# A nanobody against the aromatic face of a PaaI family thioesterase

A protein surface built from β-strands and greasy side chains offers few polar handles, so a partner has to recognize it largely by shape. That was the problem at this site on a PaaI family thioesterase from Actinomycetes, where a tryptophan and a tyrosine lay among aliphatic residues, with a glutamate nearby. The binder was a 113-residue nanobody, numbered here sequentially and not by an antibody scheme.

Target sequence: MFPAPLRERGLVVSAWTPDPALAGPDGTVGRENVWAAMDCPGGWVGFTLTGMRQGSVTAALTTTVLAPVEAGAPHISYAWPLAVEGRKHTVGVALATSSGELCAVAEALWIEPREPSPHPLP

Starting nanobody: QVQLQESGGGLVQAGGSLRLSCAASGNTYLIPFMGWYRQAPGKEREFVAAILGEDITSYADSVKGRFTISRDNAKNTVYLQMNSLKPEDTAVYYCASGLERYWGQGTQVTVSS

Here is the predicted structure of the unmutated complex.
């Protein structure tokens, strides 16, 4: 999954076609793999839109599934900022089919390290 | 913080139509996702429809083909067009944003037979 920011719309967008090997018995992607795919776009929101420092980690991901995620079918992930409170960056994440049907939504909490990132910018 | 205000509810005969509105104000980061939920007496709140951006939508099976969600970004407003209303659609309808973090006060829809 390779997220890219859409700053005009406040959305980070990336493409994802789940590997057919991720299919469960009914051809859909299991919960854990849906959650894993939804994690990365949230980080990109922090880094590119809300000023989140490198070294931040996902502390929580709360997901609601609205439709099955079909293995092997093209999907698009979306992410957007929800709140910034000190070291805490809260982001929304969504997964949709390439045809525009929303499959899952999540709220992710990212937390910056207590100390400055070891990779400072000039 | 976002504030959400629903409007457009009321009493309508079965087969009729209503258009609900949800006006959002406050932090514009919360507007990309807007959802409609409803709660009938004695039932749990249930998902009705959601929109992400301009055209990415989801609908509960019970309303597909009858309800349409849309938005006017210039007004920060989301609409729920409800057609072919049934008595089973009677509920308080809530607008939500920040996924399910912020809720309006609700608007009553009553569909009489």
């Amino acid at each position: 999954m390779f997220p890219a920011p859409l700053r005009e719309r406040g959305l980070v967008v990336s493409a994802w076609t789940p590997d057919p090997a991720l299919a469960g018995p009914d051809g859909t992607v299991g919960r854990e793999n849906v959650w894993a795919a939804m994690d990365c776009p949230g980080g990109w929101v922090g880094f590119t839109l809300t000023g989140m420092r490198q070294g931040s980690v996902t502390a929580a991901l709360t997901t609601t599934v609205l439709a099955p995620v079909e293995a092997g079918a093209p999907h698009i992930s979306y992410a957007w900022p929800l709140a910034v409170e000190g070291r805490k960056h809260t982001v929304g994440v969504a997964l949709a089919t390439s045809s525009g049907e929303l499959c899952a939504v999540a709220e992710a909490l990212w937390i910056e390290p207590r100390e400055p990132s070891p990779h400072p910018l000039p | 913080q976002v504030q959400l205000q629903e409007s457009g509810g009321g009493l309508v005969q079965a087969g009729g139509s209503l258009r609900l509105s949800c006006a959002a104000s406050g932090n514009t980061y919360l507007i990309p996702f807007m959802g409609w939920y409803r709660q009938a007496p004695g039932k749990e709140r249930e998902f009705v429809a959601a929109i992400l951006g301009e055209d990415i939508t989801s609908y509960a099976d019970s309303v597909k083909g009858r309800f349409t969600i849309s938005r006017d970004n210039a007004k920060n407003t989301v609409y729920l067009q409800m057609n072919s209303l049934k008595p089973e659609d009677t509920a308080v309808y809530y607008c939500a944003s920040g996924l399910e973090r912020y809720w309006g006060q609700g608007t009553q829809v009553t569909v009489s037979s």

Every structure and every shift in binding described here came from computation, and none was checked by experiment.

At the outset, the nanobody's CDR1 and CDR2 loops lay over target Tyr78, Trp80 and Leu102, while CDR3 reached target Glu107. Each round made replacements in the parent sequence, meaning the best nanobody up to that point, and was compared with it.

## Round 1: Y29R/P32Y/I56F

With Y29R/P32Y/I56F, predicted affinity fell. In the parent, CDR1 Tyr29 had rested on target Pro81 and Pro32 on target Leu11 and Trp80, while CDR2 Ile56 met target Tyr78, Gly100 and Leu102. The variant could not be placed reliably, so its contacts gave no way to divide the blame, and the parent was kept.

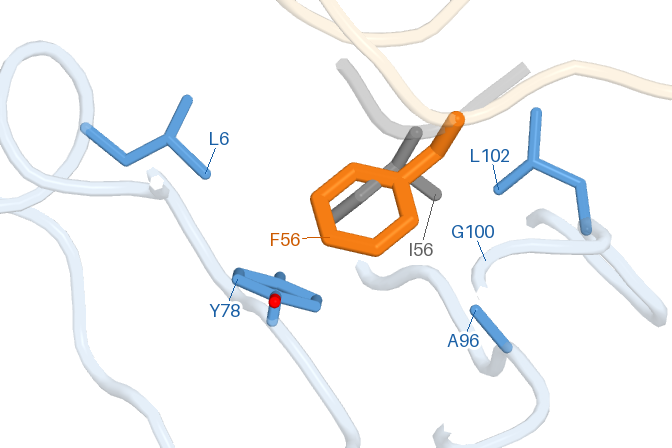
I56F near target Tyr78, Gly100 and Leu102, with the old side chain gray, the new one orange and target residues blue. Only one of the repeated predictions is pictured each time, with dashes for its possible hydrogen bonds; the text goes by what most predictions agree on, which may be fewer bonds.

## Round 2: S58M/G98Y

Computed binding dropped sharply with S58M/G98Y. CDR2 Ser58 had sat against target Leu102, and CDR3 Gly98 had only grazed target Leu82 and Glu107. No dependable complex emerged. Methionine may have needed more room than serine's place allowed, but the replacements were not separated.

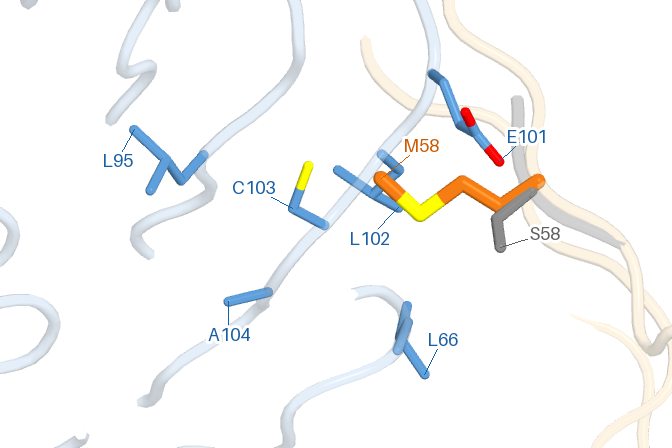
S58M laid onto the parent's pose, near target Leu66, Glu101 and Leu102.

## Round 3: Y29T/L99M

Y29T/L99M was predicted to be tolerated, with no gain to justify keeping it. Thr29 gave up the tyrosine's contact with target Pro81. In CDR3, flexible Met99 retained target Ala106 and Glu107 but traded Trp80 for Val105, and binder Phe33 picked up target Leu102. Either the lost contacts mattered little or the new ones offset them.

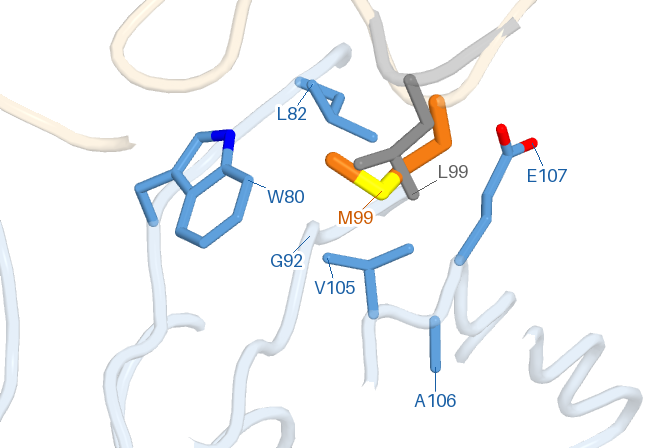
L99M beside target Trp80, Val105, Ala106 and Glu107.

## Round 4: Y29V/T57K/G98F

The modelled interaction weakened with Y29V/T57K/G98F. These replacements removed the ring facing target Pro81, put a ring at the CDR3 glycine, and added charge at CDR2 Thr57, whose backbone had hydrogen-bonded to that of target Gly100 and Leu102. The variant's placement was too uncertain to reveal a cause.

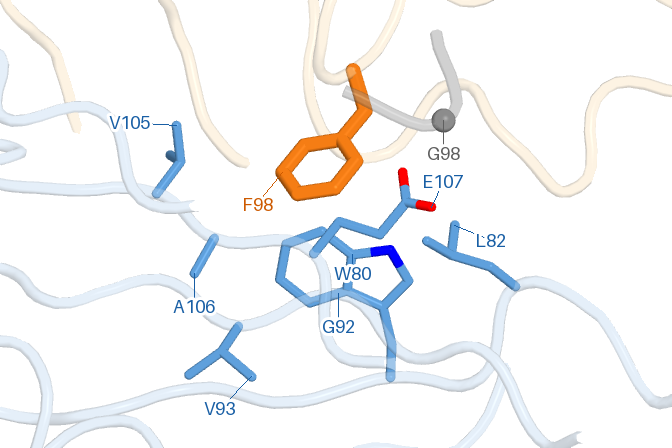
G98F near target Trp80, Leu82 and Glu107.

## Round 5: F33M/D55S

F33M/D55S left computed binding about level, and the parent stayed. CDR1 Met33 covered target Trp80 and Val105, as phenylalanine had, and also reached Leu102, suggesting that a pliable hydrophobic chain could stand in for the ring. CDR2 Ser55, like the aspartate before it, merely brushed target Gly100.

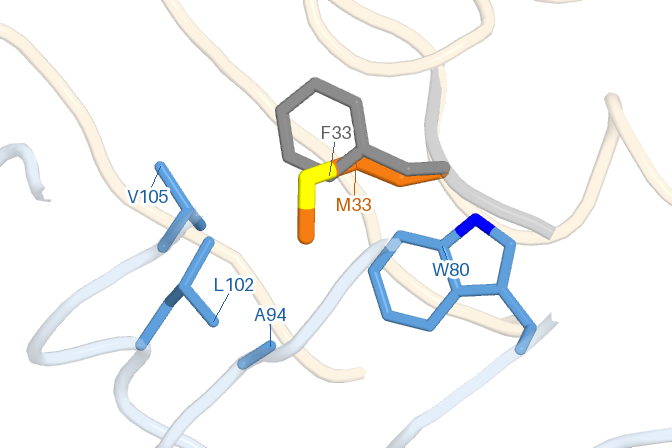
F33M among target Trp80, Leu102 and Val105.

## Round 6: Y29F/I56L/R101S

The Y29F/I56L/R101S variant was less likely to bind, by the model, and had no convincing orientation. Serine could not reproduce the salt bridge from CDR3 Arg101 to target Glu107, a plausible cost. However, binder residue 56 also changed its branching beside target Tyr78, and residue 29 lost its hydroxyl.

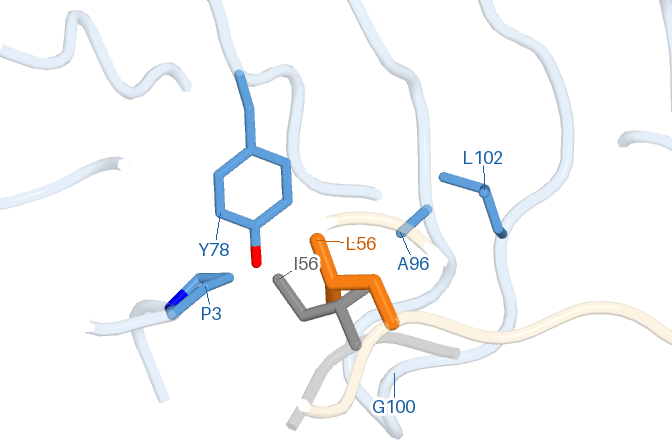
I56L near target Tyr78, Gly100 and Leu102.

## Round 7: Y29F/T57I

Predicted affinity held steady with Y29F/T57I, which was not adopted. Phe29 made only glancing contact with target Pro81, and Ile57 preserved the main-chain hydrogen bonds to target Gly100 and Leu102, which need no particular side chain. That Y29F was tolerated here shifted suspicion for round 6 toward I56L and R101S.

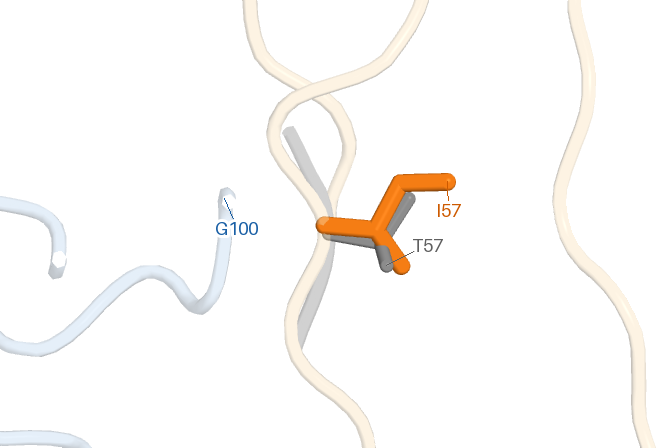
T57I next to target Gly100.

## Round 8: Y29F/F33W/L99F

Y29F/F33W/L99F was predicted to be damaging. Beyond the previously tolerated Y29F, it enlarged binder Phe33 and Leu99, both of which had touched target Trp80. Crowding around that indole was one possible reading, though no trustworthy structure was available to test it.

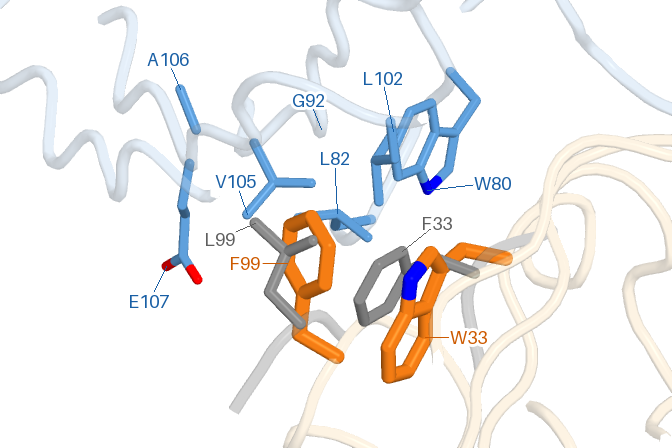
L99F and F33W near target Trp80, Val105 and Glu107.

## Round 9: T57R/L99Y

The modelled interaction was essentially unchanged by T57R/L99Y, so the parent stood. Arg57 again kept the backbone pairing with target Gly100 and Leu102. Tyr99 left target Trp80 and lay along Thr64, Val105, Ala106 and Glu107, hydrogen-bonding to Thr64, while binder Phe33 gained target Leu102. A ring could therefore fit at 99, but the extra hydrogen bond brought no net predicted benefit.

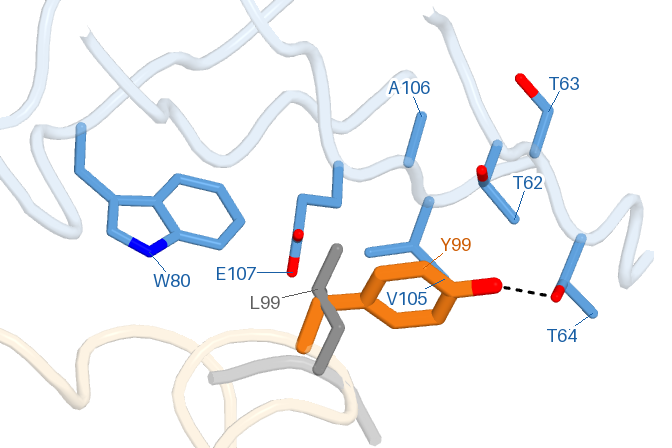
L99Y near target Thr64, Val105, Ala106 and Glu107.

## Round 10: F33E/L52Y/R101K

Predicted affinity fell steeply with F33E/L52Y/R101K, and the binding geometry was unresolved. Glu33 brought a charge to a position facing target Trp80 and Val105, where shedding water would be costly. Tyr52 enlarged the CDR2 leucine that had met target Tyr78 and Trp80, and Lys101 shortened the partner of target Glu107. Any of these could have contributed.

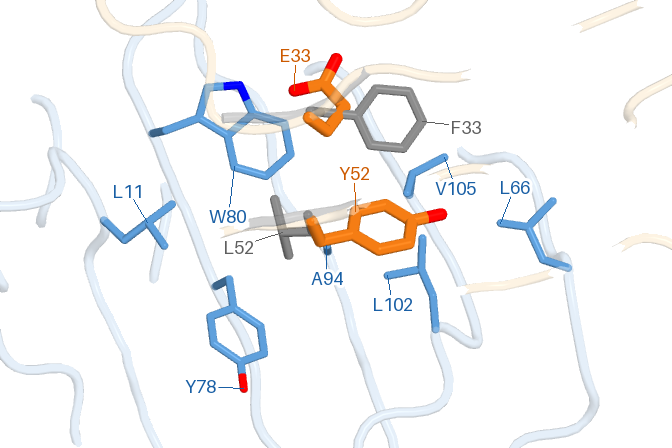
L52Y and F33E laid onto the parent's pose, near target Tyr78, Trp80 and Val105.

## Round 11: P32Q/A50D/L52Y

P32Q/A50D/L52Y made binding far less likely, by the model. Gln32 introduced a polar amide where proline had met target Leu11 and Trp80, and Asp50 put a charge where a CDR2 alanine had skimmed target Leu102. With Tyr52 also present and no credible complex, polarity and bulk could not be disentangled.

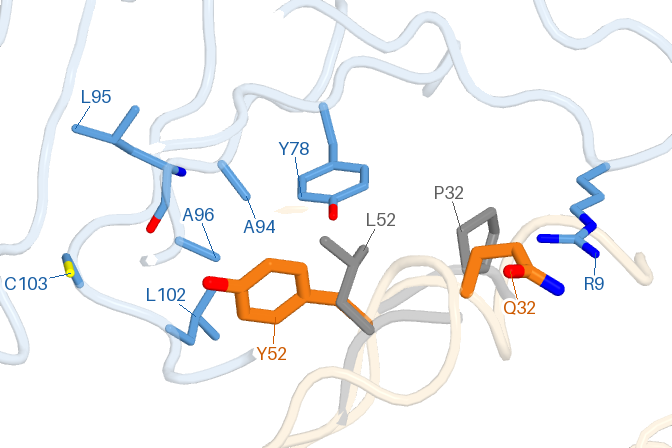
L52Y and P32Q laid onto the parent's pose, near target Arg9, Tyr78 and Leu102.

## Round 12: N27V/L52R

Computed binding went far down with N27V/L52R, and the nanobody's position was again undefined. CDR1 Asn27 had made no lasting contact with the target, so L52R was the likelier cause. A long, charged arginine was presumably a poor substitute for leucine against target Tyr78 and Trp80.

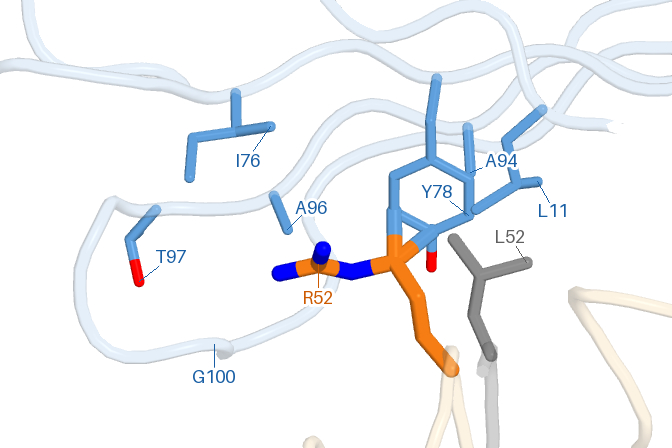
L52R near target Leu11, Tyr78 and Ala94.

## Round 13: I31R/F33P

The modelled interaction got weaker with I31R/F33P. CDR1 residue 31 made no consistent target contact before or after, while Pro33 kept target Trp80 but lost Val105. The nanobody shifted, pulling its Pro32 off target Leu11 and Trp80 and its Leu52 off Trp80. Proline was probably too short, or too restrictive for the backbone, to support the neighbouring contacts.

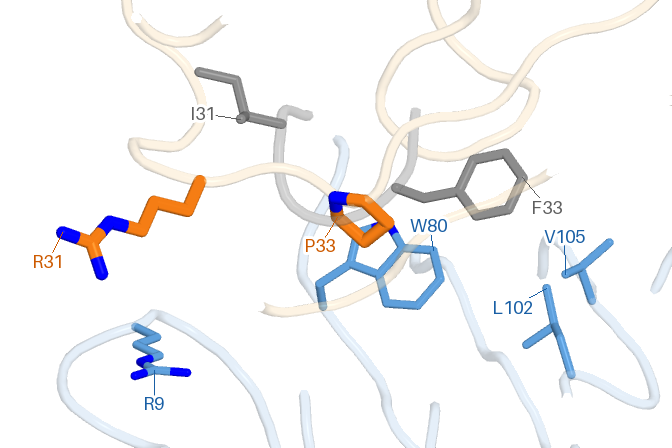
F33P and I31R near target Arg9, Trp80 and Val105.

## Round 14: P32Y/S58Y/R101H

P32Y/S58Y/R101H was predicted to be severely damaging. It put large rings at compact binder positions facing target Trp80 and Leu102, and exchanged the arginine paired with target Glu107 for a shorter, mostly neutral histidine. Crowding and loss of the salt bridge were both plausible, but no reliable model distinguished them.

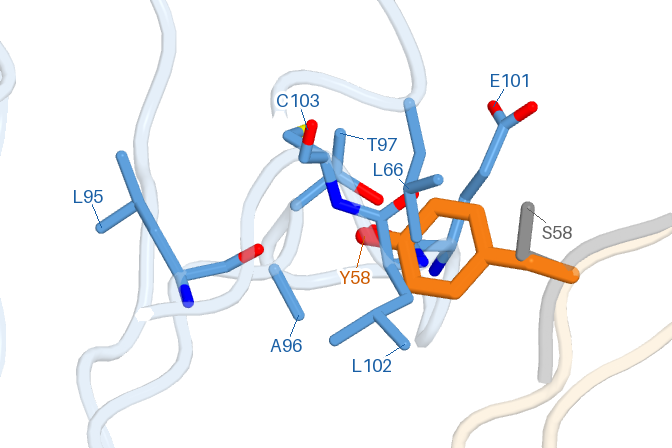
S58Y laid onto the parent's pose, near target Leu66, Glu101 and Leu102.

## Round 15: T28I/G53L/G98Y

Predicted affinity rose with T28I/G53L/G98Y, which became the new parent sequence. In CDR2, Leu53 reached target Leu11 and Tyr78, where glycine had offered no stable contact. Tyr98 settled against target Glu107, whereas CDR1 residue 28 still had no regular partner.

The nanobody also moved. Its Phe33 gained target Leu102 and its Leu52 gained Ala94 and Leu102, while its Pro32 lost target Leu11 and its Leu99 lost Trp80 and Glu107. Burial of more hydrophobic surface by Leu53 was an attractive explanation, although no replacement was tested alone. The presence of G98Y here made S58M the stronger suspect in round 2.

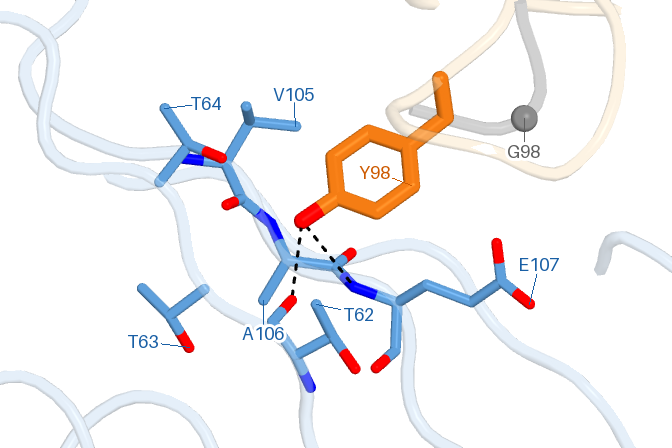
G98Y near target Val105, Ala106 and Glu107, with the old binder laid onto the new pose.

## Round 16: F33Y/L52I

Against the new parent, F33Y/L52I sent computed binding sharply down and was discarded. Binder Phe33 had contacted target Trp80, Leu102 and Val105, and Leu52 had fitted among target Tyr78, Trp80, Ala94 and Leu102. The added hydroxyl or isoleucine's branching close to the backbone might have disturbed this cluster, but the variant could not be positioned well enough to tell.

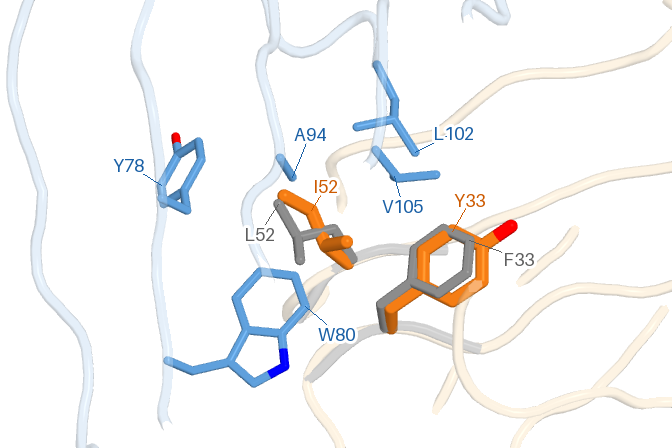
L52I and F33Y among target Tyr78, Trp80, Ala94, Leu102 and Val105.

## Round 17: P32I/F33Y

The modelled interaction became much stronger with P32I/F33Y, and both replacements were carried forward. Ile32 kept target Trp80 and regained Leu11, while Tyr33 retained the phenylalanine's contacts with target Trp80, Leu102 and Val105. As the nanobody shifted, its Tyr29 came against target Trp80, hydrogen-bonded to it through its own backbone, and formed another hydrogen bond to the backbone of target Gly10.

Exchanging proline for isoleucine may have freed CDR1 to seat more closely, though that replacement was not isolated. The result also pointed to L52I as the problem in round 16, unless Tyr33 depended on having Ile32 beside it.

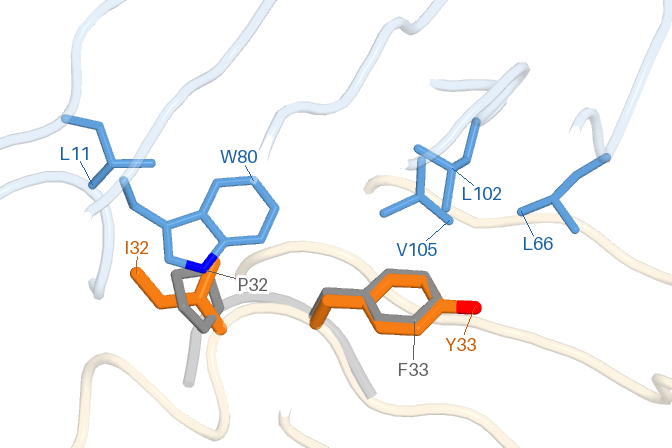
F33Y and P32I near target Leu11, Trp80, Leu102 and Val105.

## The resulting nanobody

The best design overall came from round 17 and carried T28I/P32I/F33Y/G53L/G98Y.

Final sequence: QVQLQESGGGLVQAGGSLRLSCAASGNIYLIIYMGWYRQAPGKEREFVAAILLEDITSYADSVKGRFTISRDNAKNTVYLQMNSLKPEDTAVYYCASYLERYWGQGTQVTVSS

It was far more likely to bind than the starting nanobody, by the model, although confidence in its interface was only moderate. In this complex the binder also engaged a helix near the target's N-terminus: Ile28 touched target Leu6 and Arg9, Leu53 reached Leu6 and Arg7, and Glu54 and Asp55 formed salt bridges with target Arg7. Binder Tyr98 now lay against target Leu82 and Thr90.

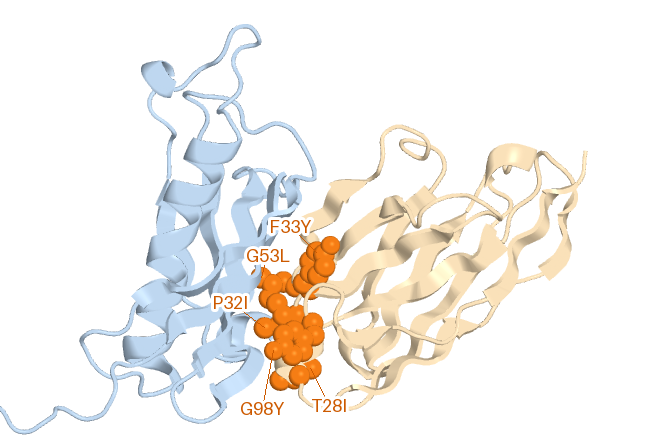
The whole final complex, with the target pale blue, the binder pale orange and side chains that differ from the start as orange spheres.

## What the predictions favored at this site

The predictions favored close hydrophobic cover for target Leu11, Tyr78, Trp80 and Leu102. On the binder, that meant isoleucine at 32, a phenylalanine-sized ring or methionine at 33, leucine at 52 and 53, and isoleucine at 56. The polar anchors were the backbone of binder residue 57, Arg101 opposite target Glu107 and, in the final pose, Tyr29 and the acidic residues facing target Arg7. Tyrosine suited 98 in the later designs, and the side chains at 57 and 99 had latitude in the original pose.

The predictions argued most consistently against replacing binder Leu52, even with its isomer. They also disfavored variants that enlarged Ser58, altered Ile56 or Arg101, put tyrosine or glutamine at 32, or put glutamate, proline or tryptophan at 33. All were tested alongside other replacements, so these cautions remained inferences.